Tuning an antibody against a barstar domain-containing protein

The target, a barstar (barnase inhibitor) domain-containing protein or one domain of it: MTELQDEAIRLGQHFLYAHCLAGLTKQQVLATISESFLFPKSLSKNLEALRVCLTETMFKAGPQTGFLVVLEQLPNTQKFDKEARETLLDVFRDAADYWAEKKVPFRVFYSFV

The starting antibody Fv: VH: QVQLQESGPGLVKPSETLSLTCTVSGFTAKIIILHWVRQAPGKGLEWLGVINSFGRKRYNTPFTSRLTISVDTSKNQFSLKLSSVTAADTAVYYCARSVNLPFPHWGQGTLVTVSS VL: EIVLTQSPDFQSVTPKEKVTITCRASQSFDDALHWYQQKPDQSPKLLIKHVSTLVSGIPSRFSGSGSGTDFTLTINSLEAEDAATYYCQQTDTYPYTFGQGTKLEIK

Here is the predicted structure of the unmutated complex.
Amino acid sequence: MTELQDEAIRLGQHFLYAHCLAGLTKQQVLATISESFLFPKSLSKNLEALRVCLTETMFKAGPQTGFLVVLEQLPNTQKFDKEARETLLDVFRDAADYWAEKKVPFRVFYSFV
Amino acid sequence: QVQLQESGPGLVKPSETLSLTCTVSGFTAKIIILHWVRQAPGKGLEWLGVINSFGRKRYNTPFTSRLTISVDTSKNQFSLKLSSVTAADTAVYYCARSVNLPFPHWGQGTLVTVSS
Amino acid sequence: EIVLTQSPDFQSVTPKEKVTITCRASQSFDDALHWYQQKPDQSPKLLIKHVSTLVSGIPSRFSGSGSGTDFTLTINSLEAEDAATYYCQQTDTYPYTFGQGTKLEIK
Repeated sequence: MTELQDEAIRLGQHFLYAHCLAGLTKQQVLATISESFLFPKSLSKNLEALRVCLTETMFKAGPQTGFLVVLEQLPNTQKFDKEARETLLDVFRDAADYWAEKKVPFRVFYSFV
Repeated sequence: QVQLQESGPGLVKPSETLSLTCTVSGFTAKIIILHWVRQAPGKGLEWLGVINSFGRKRYNTPFTSRLTISVDTSKNQFSLKLSSVTAADTAVYYCARSVNLPFPHWGQGTLVTVSS
Repeated sequence: EIVLTQSPDFQSVTPKEKVTITCRASQSFDDALHWYQQKPDQSPKLLIKHVSTLVSGIPSRFSGSGSGTDFTLTINSLEAEDAATYYCQQTDTYPYTFGQGTKLEIK
């Protein structure tokens, strides 16, 4: 984690870090990620809204140098099961594809509880 | 573990700039989402703004023209500057760290008095 | 902006009684509602997060509930050390806002 942060600083990229606590629901995980990126929770009420925020909204904010995203301790509970987490990770894969087409690095690192 | 401490002058003259520093120790992560909150004597809590360790920030609407929040990650320090102060800006100023939205970590607060 | 209105503003309470404090929001939101306790000359202390989740180390006599626009902090069997001012906070929408506070005193 420290090495990834130092790399983002060296490359002038956004370091986007979210640390989830145990027992979070899907909506609480989305809210946590949005807080870390300083998006309003209301804009990230669902996975599609988060995808738009990570792509179109950031593109409209002006030129971007790159992104290094870390999602730590994603829950694996009845409140946030395997399907929910895989769908969340698909949002970040879609964001990476979006930015790759624009020649902007978008790397995602994640861990589970 | 995580400890926050506000510091700065206790007295500021009207029309001048209030300047505070929040020092962070006990690092659980290099990424901190840091909020500034103030409380006028005998009054409630007022959220001023937020900054992350990369300098992205948001301000409460009444303060957008007067408030600057910044971070120096090499010193683990966050700063607040509030320009053109009046007696209405007299308050205890807190820095607070959010974790998954709520604020579990607060500094002890520092009283700033605006007076001639 | 979401305005949080607490009720009551002040309450004088006998030890071991049940205390209920309400927080009403001007707009509905999900569960980004938190409760803090503040004693004189001290910083706020987080008690309850996300409506009903008790923070580690907080006595079980504290509980939270609610949804939509109406939220409640309950203290079952009040103790003398619970004399303080209590605040609700929303973190759903910027700007973040606090309720005006509820002061509890011991009779």

The site includes helix residues Q5, E35, S36 and K41, strand residues F15, Y17 and H19, and loop residues L38 and P40. Antibody residues are marked VH or VL and numbered sequentially along each chain; unmarked residues are the target's. Every structure and outcome here reflects how a prediction model sees the interface, and none is measured in a lab. Each round makes swaps in the current lead, the best design so far.

Problem: VH V50 rests against L38, while VH R56 touches L38 and hydrogen-bonds to the F37 backbone. What does VH V50D + VH R56A do?

Solution: The modelled interaction gets far weaker, and no reliable pose emerges. A charge beside hydrophobic L38 and the loss of arginine's hydrogen bond could each be responsible.

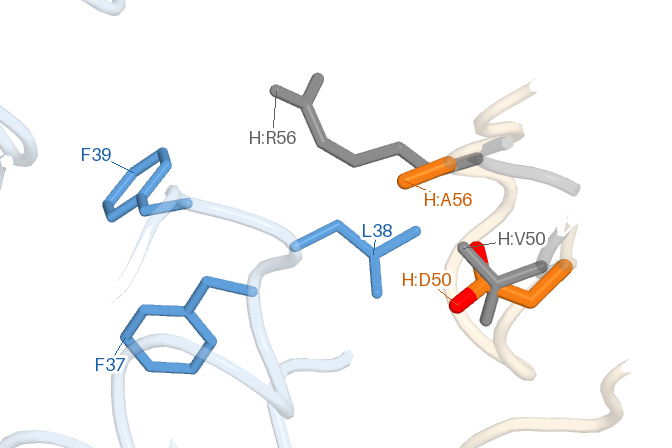
VH V50D + VH R56A is overlaid on the earlier pose near F37, L38 and F39, with old side chains gray, new ones orange and target residues blue. Dashes in these pictures mark polar contacts in a single prediction; the text follows the consensus of the predictions, so the two can differ.

Problem: The ring of VH F54 lies against F15. How does VH F54Q fare?

Solution: It ranks about level and is not kept. Glutamine still reaches F15, suggesting that a ring is optional in this pose. Elsewhere, VH R58 leaves P40 and VL D92 loses its salt bridge to K41.

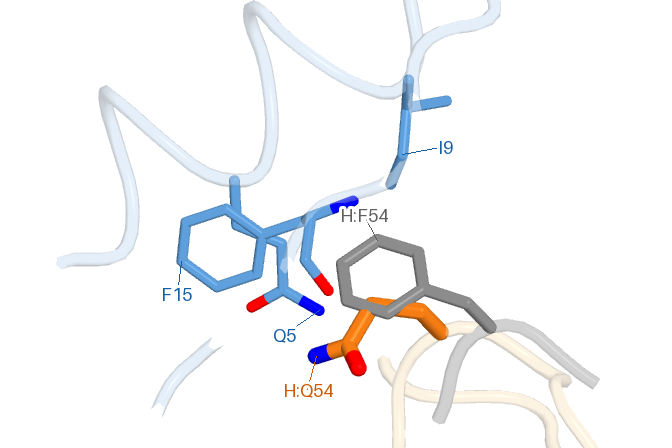
VH F54Q is shown with Q5, I9 and F15.

Problem: VH F54 touches F15, and VH S98 hydrogen-bonds to E35. What follows from VH F54G + VH S98R?

Solution: The predicted effect is strongly negative, with the pose left uncertain. Glycine offers F15 no side chain, and arginine may be too large despite complementing the charge of E35. Their contributions cannot be separated.

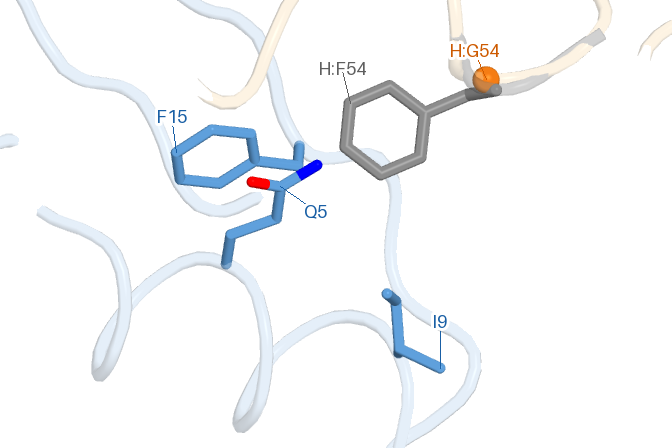
VH F54G is overlaid on the earlier pose beside Q5, I9 and F15.

Problem: VL D30 only grazes Q27 and K41. Does VL D30E matter?

Solution: The predicted effect is neutral, so the current lead stays. The longer acid settles against Q27, a contact that seems to add little.

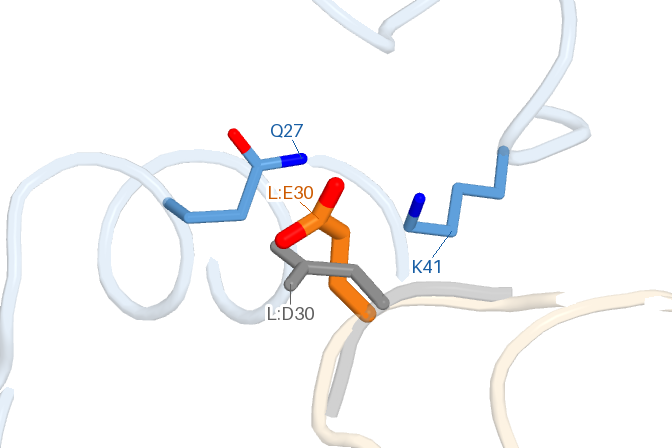
VL D30E appears with Q27 and K41.

Problem: The hydroxyl of VH S98 bonds to E35. What happens with VH S98Y?

Solution: The design ranks far lower and cannot be placed with confidence. Tyrosine also has a hydroxyl, but carries it on a large ring. Crowding would explain both this result and the earlier one involving arginine.

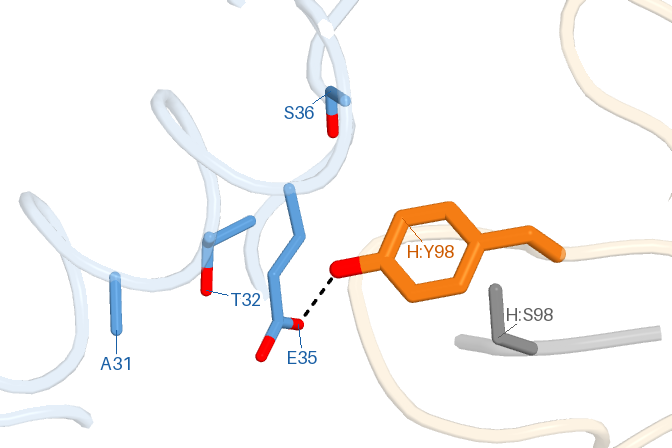
VH S98Y is drawn with A31, T32, E35 and S36.

Problem: VH A29 makes no lasting contact with the target. What comes of VH A29M?

Solution: The ranking hardly moves, and alanine stays. Methionine makes no lasting contact either. Gains elsewhere, including a salt bridge from VL D30 to K41, may offset losses such as the one from VH K30 to D6.

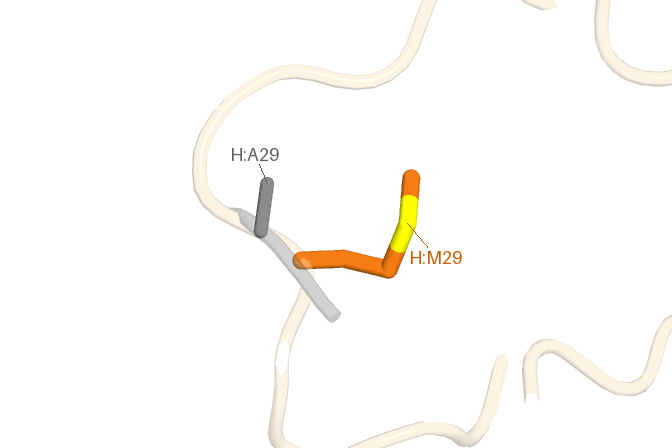
VH A29M is shown with the old binder laid onto the new pose.

Problem: VH R56 engages L38 and the F37 backbone, and VL Y94 leans on P40. Where does VH R56I + VL Y94S rank?

Solution: It ranks lower, without a dependable pose. Isoleucine's side chain cannot hydrogen-bond and serine has no ring to lay against proline, so either loss may matter.

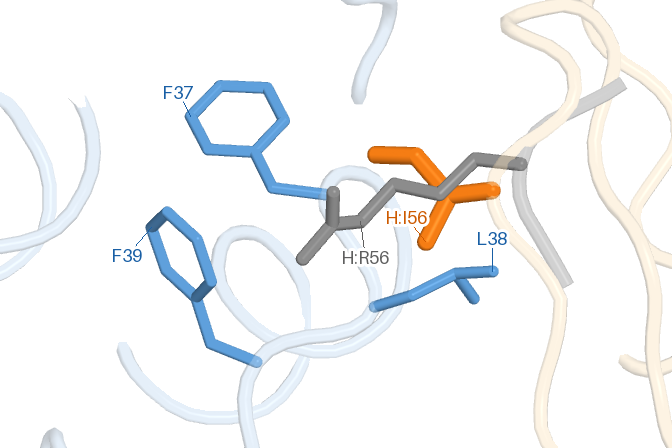
VH R56I is overlaid on the earlier pose near F37, L38 and F39.

Problem: VH L101 touches A31 and E35, and its backbone hydrogen-bonds to E35. What is the effect of VH L101P?

Solution: The modelled interaction gets weaker and the pose is unresolved. Proline lacks a backbone amide hydrogen, so it probably forfeits the bond to E35.

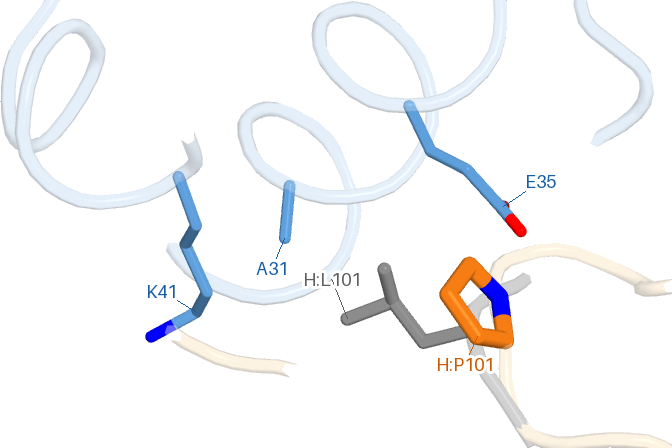
VH L101P is overlaid on the earlier pose with A31, E35 and K41.

Problem: VH S98 hydrogen-bonds to E35, and VL D31 to Q28. How does VH S98Y + VL D31Q compare?

Solution: It ranks far lower, with no trustworthy placement. The tyrosine causes a large drop on its own, so all this shows about the glutamine is that it brings no rescue.

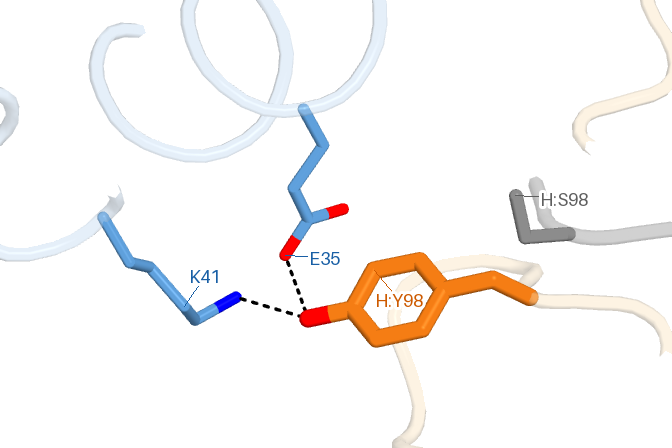
VH S98Y appears with E35 and K41.

Problem: VH L34, in CDR-H1, has no steady hold on the target. What does VH L34I change?

Solution: The modelled interaction gets far stronger, making this the current lead. Isoleucine has no steady contact either, but the pose shifts. VH K30 trades Q5 and D6 for Y17 and H19, VH F54 gains Q5, and VH I33 leaves S36. Branching closer to the backbone may reshape the loop and so reposition its neighbors.

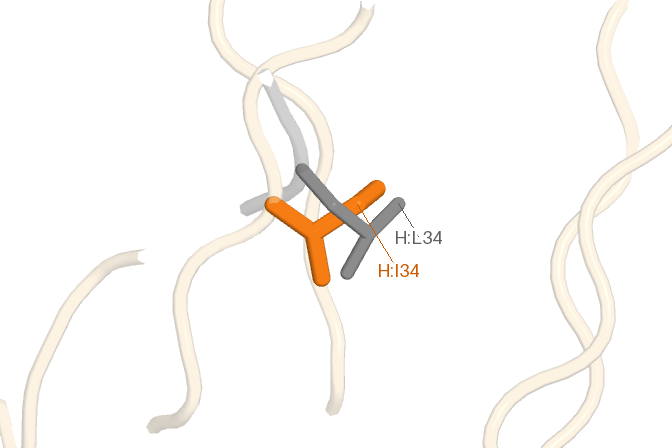
VH L34I is shown with no target residue close enough to draw.

Problem: VH I33 now sits against E35 and L38. What about VH I33H?

Solution: The predicted effect is strongly negative, and no clear pose forms. A flat, polar ring probably suits L38 less well than a branched hydrocarbon does.

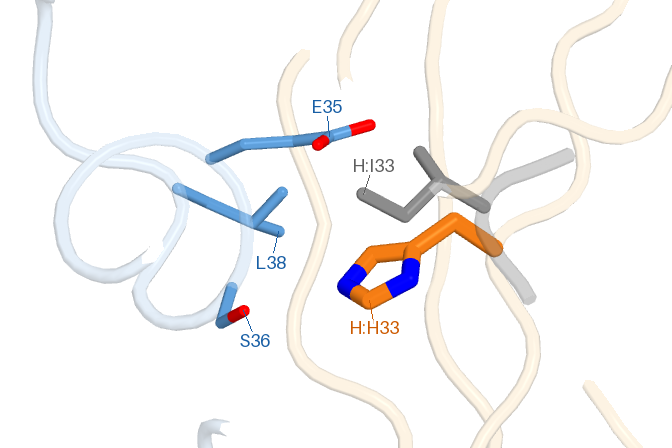
VH I33H is drawn with E35, S36 and L38.

Problem: VH N100, in CDR-H3, now bonds to E35 through its backbone. How does VH N100K turn out?

Solution: It ranks higher and becomes the current lead. Lysine keeps the same backbone bond, so the contacts do not explain the gain. A positive charge near acidic E35 may help.

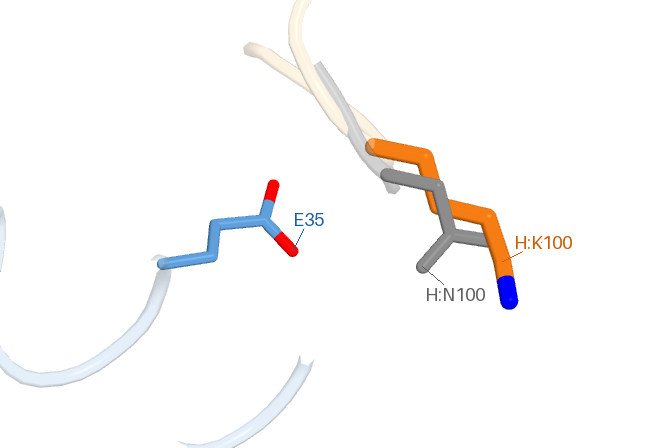
VH N100K is shown beside E35.

Problem: VH T28 has no persistent target contact. Does VH T28S make a difference?

Solution: The modelled interaction is essentially unchanged, and the swap is dropped. Serine also stays clear of the target, so the missing methyl group seems unimportant.

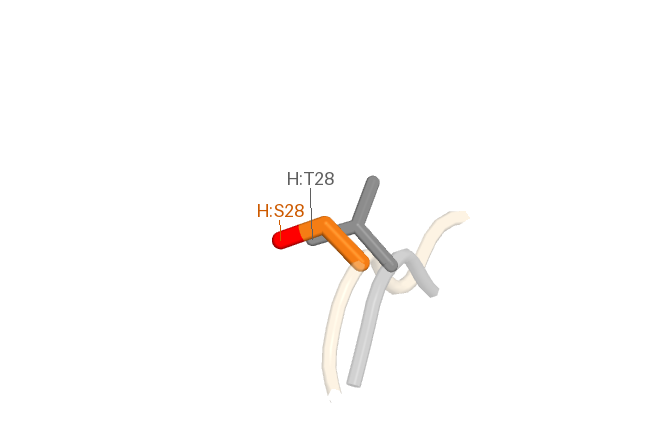
VH T28S appears with no target residue in range.

Problem: VL D31 now forms a salt bridge with K41, which VL T91 just brushes. What results from VL D31Y + VL T91S?

Solution: The pair ranks far lower. Neither new residue holds the target, and despite small gains elsewhere, VH I33 loses L38, VH L101 loses K41 and VL D92 no longer presses against S42. The lost charge pair is a likely cause, though it is not tested alone.

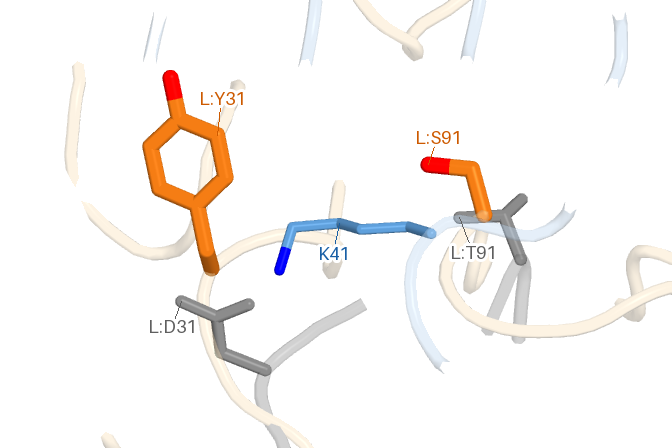
VL D31Y + VL T91S is shown with K41.

Problem: VH F54 nestles among M1, Q5, F15 and Y17. VL D92 touches S42 and makes backbone hydrogen bonds with K41 and S42. How does VH F54R + VL D92N do?

Solution: The modelled interaction gets much weaker. Arginine still touches M1, F15 and Y17 and hydrogen-bonds to Q5. Asparagine holds S42, but the backbone-to-backbone bonds disappear. The cost may come from putting a charge in a largely hydrophobic patch, disturbing the grip near K41, or both.

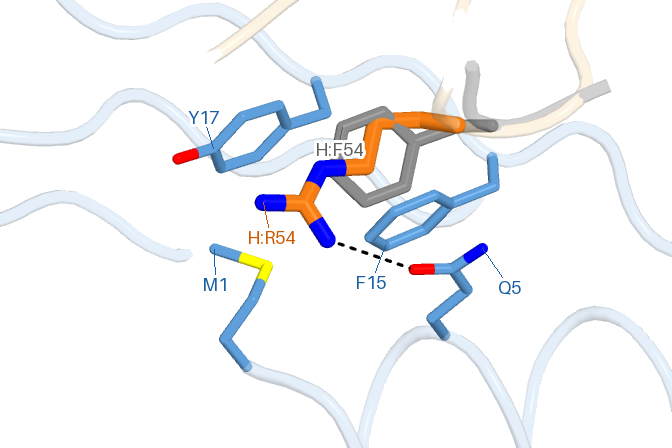
VH F54R is drawn with M1, Q5, F15 and Y17.

Problem: VH K30 lies along Y17 and H19, while VH P102 has no stable target contact. What does VH K30P + VH P102A bring?

Solution: The predicted effect is positive, and both swaps join the current lead. VH P30 touches only H19, VH A102 stays off the target, and VH L101 gains packing against E35. Stiffening CDR-H1 or relaxing CDR-H3 could help, but neither swap can be credited alone.

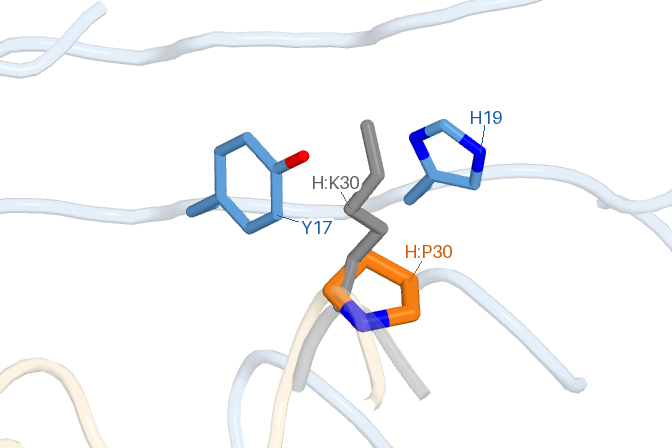
VH K30P appears with Y17 and H19.

Problem: VH I33 still contacts E35 and L38. What happens with VH I33R?

Solution: The design ranks far lower. Arginine touches the same residues but forms no salt bridge with E35. Taken with the histidine result, this suggests a need for a compact, nonpolar side chain.

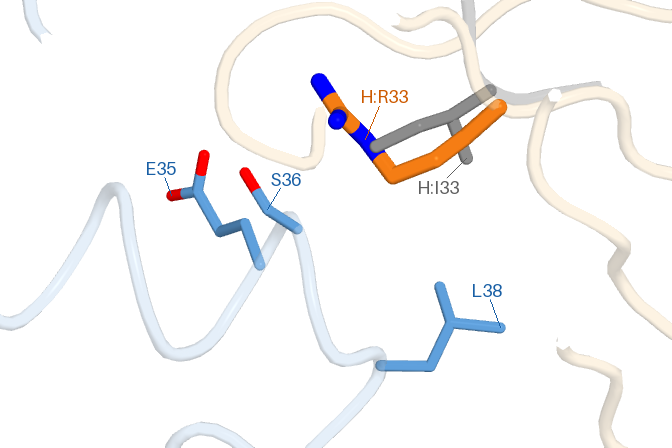
VH I33R is shown with E35, S36 and L38.

Problem: VH S53 skims Q5, while VH L101 touches E35 and K41 and bonds to E35 through its backbone. How does VH S53L + VH L101V fare?

Solution: The predicted effect is strongly negative. VH L53 still only skims Q5. Valine keeps the E35 contacts but misses K41, and VH I31 loses S36. Valine's shorter reach or the added bulk at VH 53 may be responsible.

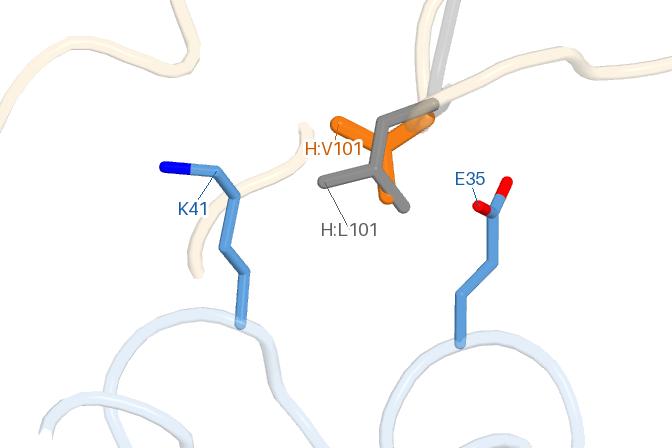
VH L101V is drawn with E35 and K41.

The best design carries VH L34I + VH N100K + VH K30P + VH P102A. It ranks far higher than the start, and its interface is predicted with confidence.

Its sequence: VH: QVQLQESGPGLVKPSETLSLTCTVSGFTAPIIIIHWVRQAPGKGLEWLGVINSFGRKRYNTPFTSRLTISVDTSKNQFSLKLSSVTAADTAVYYCARSVKLAFPHWGQGTLVTVSS VL: EIVLTQSPDFQSVTPKEKVTITCRASQSFDDALHWYQQKPDQSPKLLIKHVSTLVSGIPSRFSGSGSGTDFTLTINSLEAEDAATYYCQQTDTYPYTFGQGTKLEIK

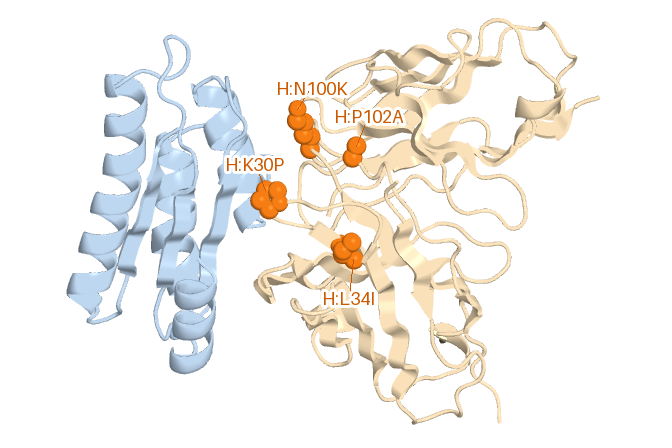
The whole final complex shows the target in pale blue, the binder in pale orange and the changed side chains as orange spheres.

The predictions favor a binder that surrounds L38 with nonpolar VH I33 and VH V50, while VH R56, VH R58 and VL Y94 hydrogen-bond to the backbone at F37 and L38. They favor an uncharged side chain at VH 54 against F15, backbone bonds to E35 from VH K100 and VH L101, and an acid at VL 31 facing K41, with VL D92 holding S42. Loop shape appears to count too, since the clearest gain comes from VH I34, which has no steady target contact.

They disfavor bulk at VH 98, histidine or arginine at VH 33, and proline at VH 101. Less certainly, because the evidence comes from paired swaps, they also disfavor charge at VH 50 or VH 54, replacing VH R56, and removing the VL acids near K41.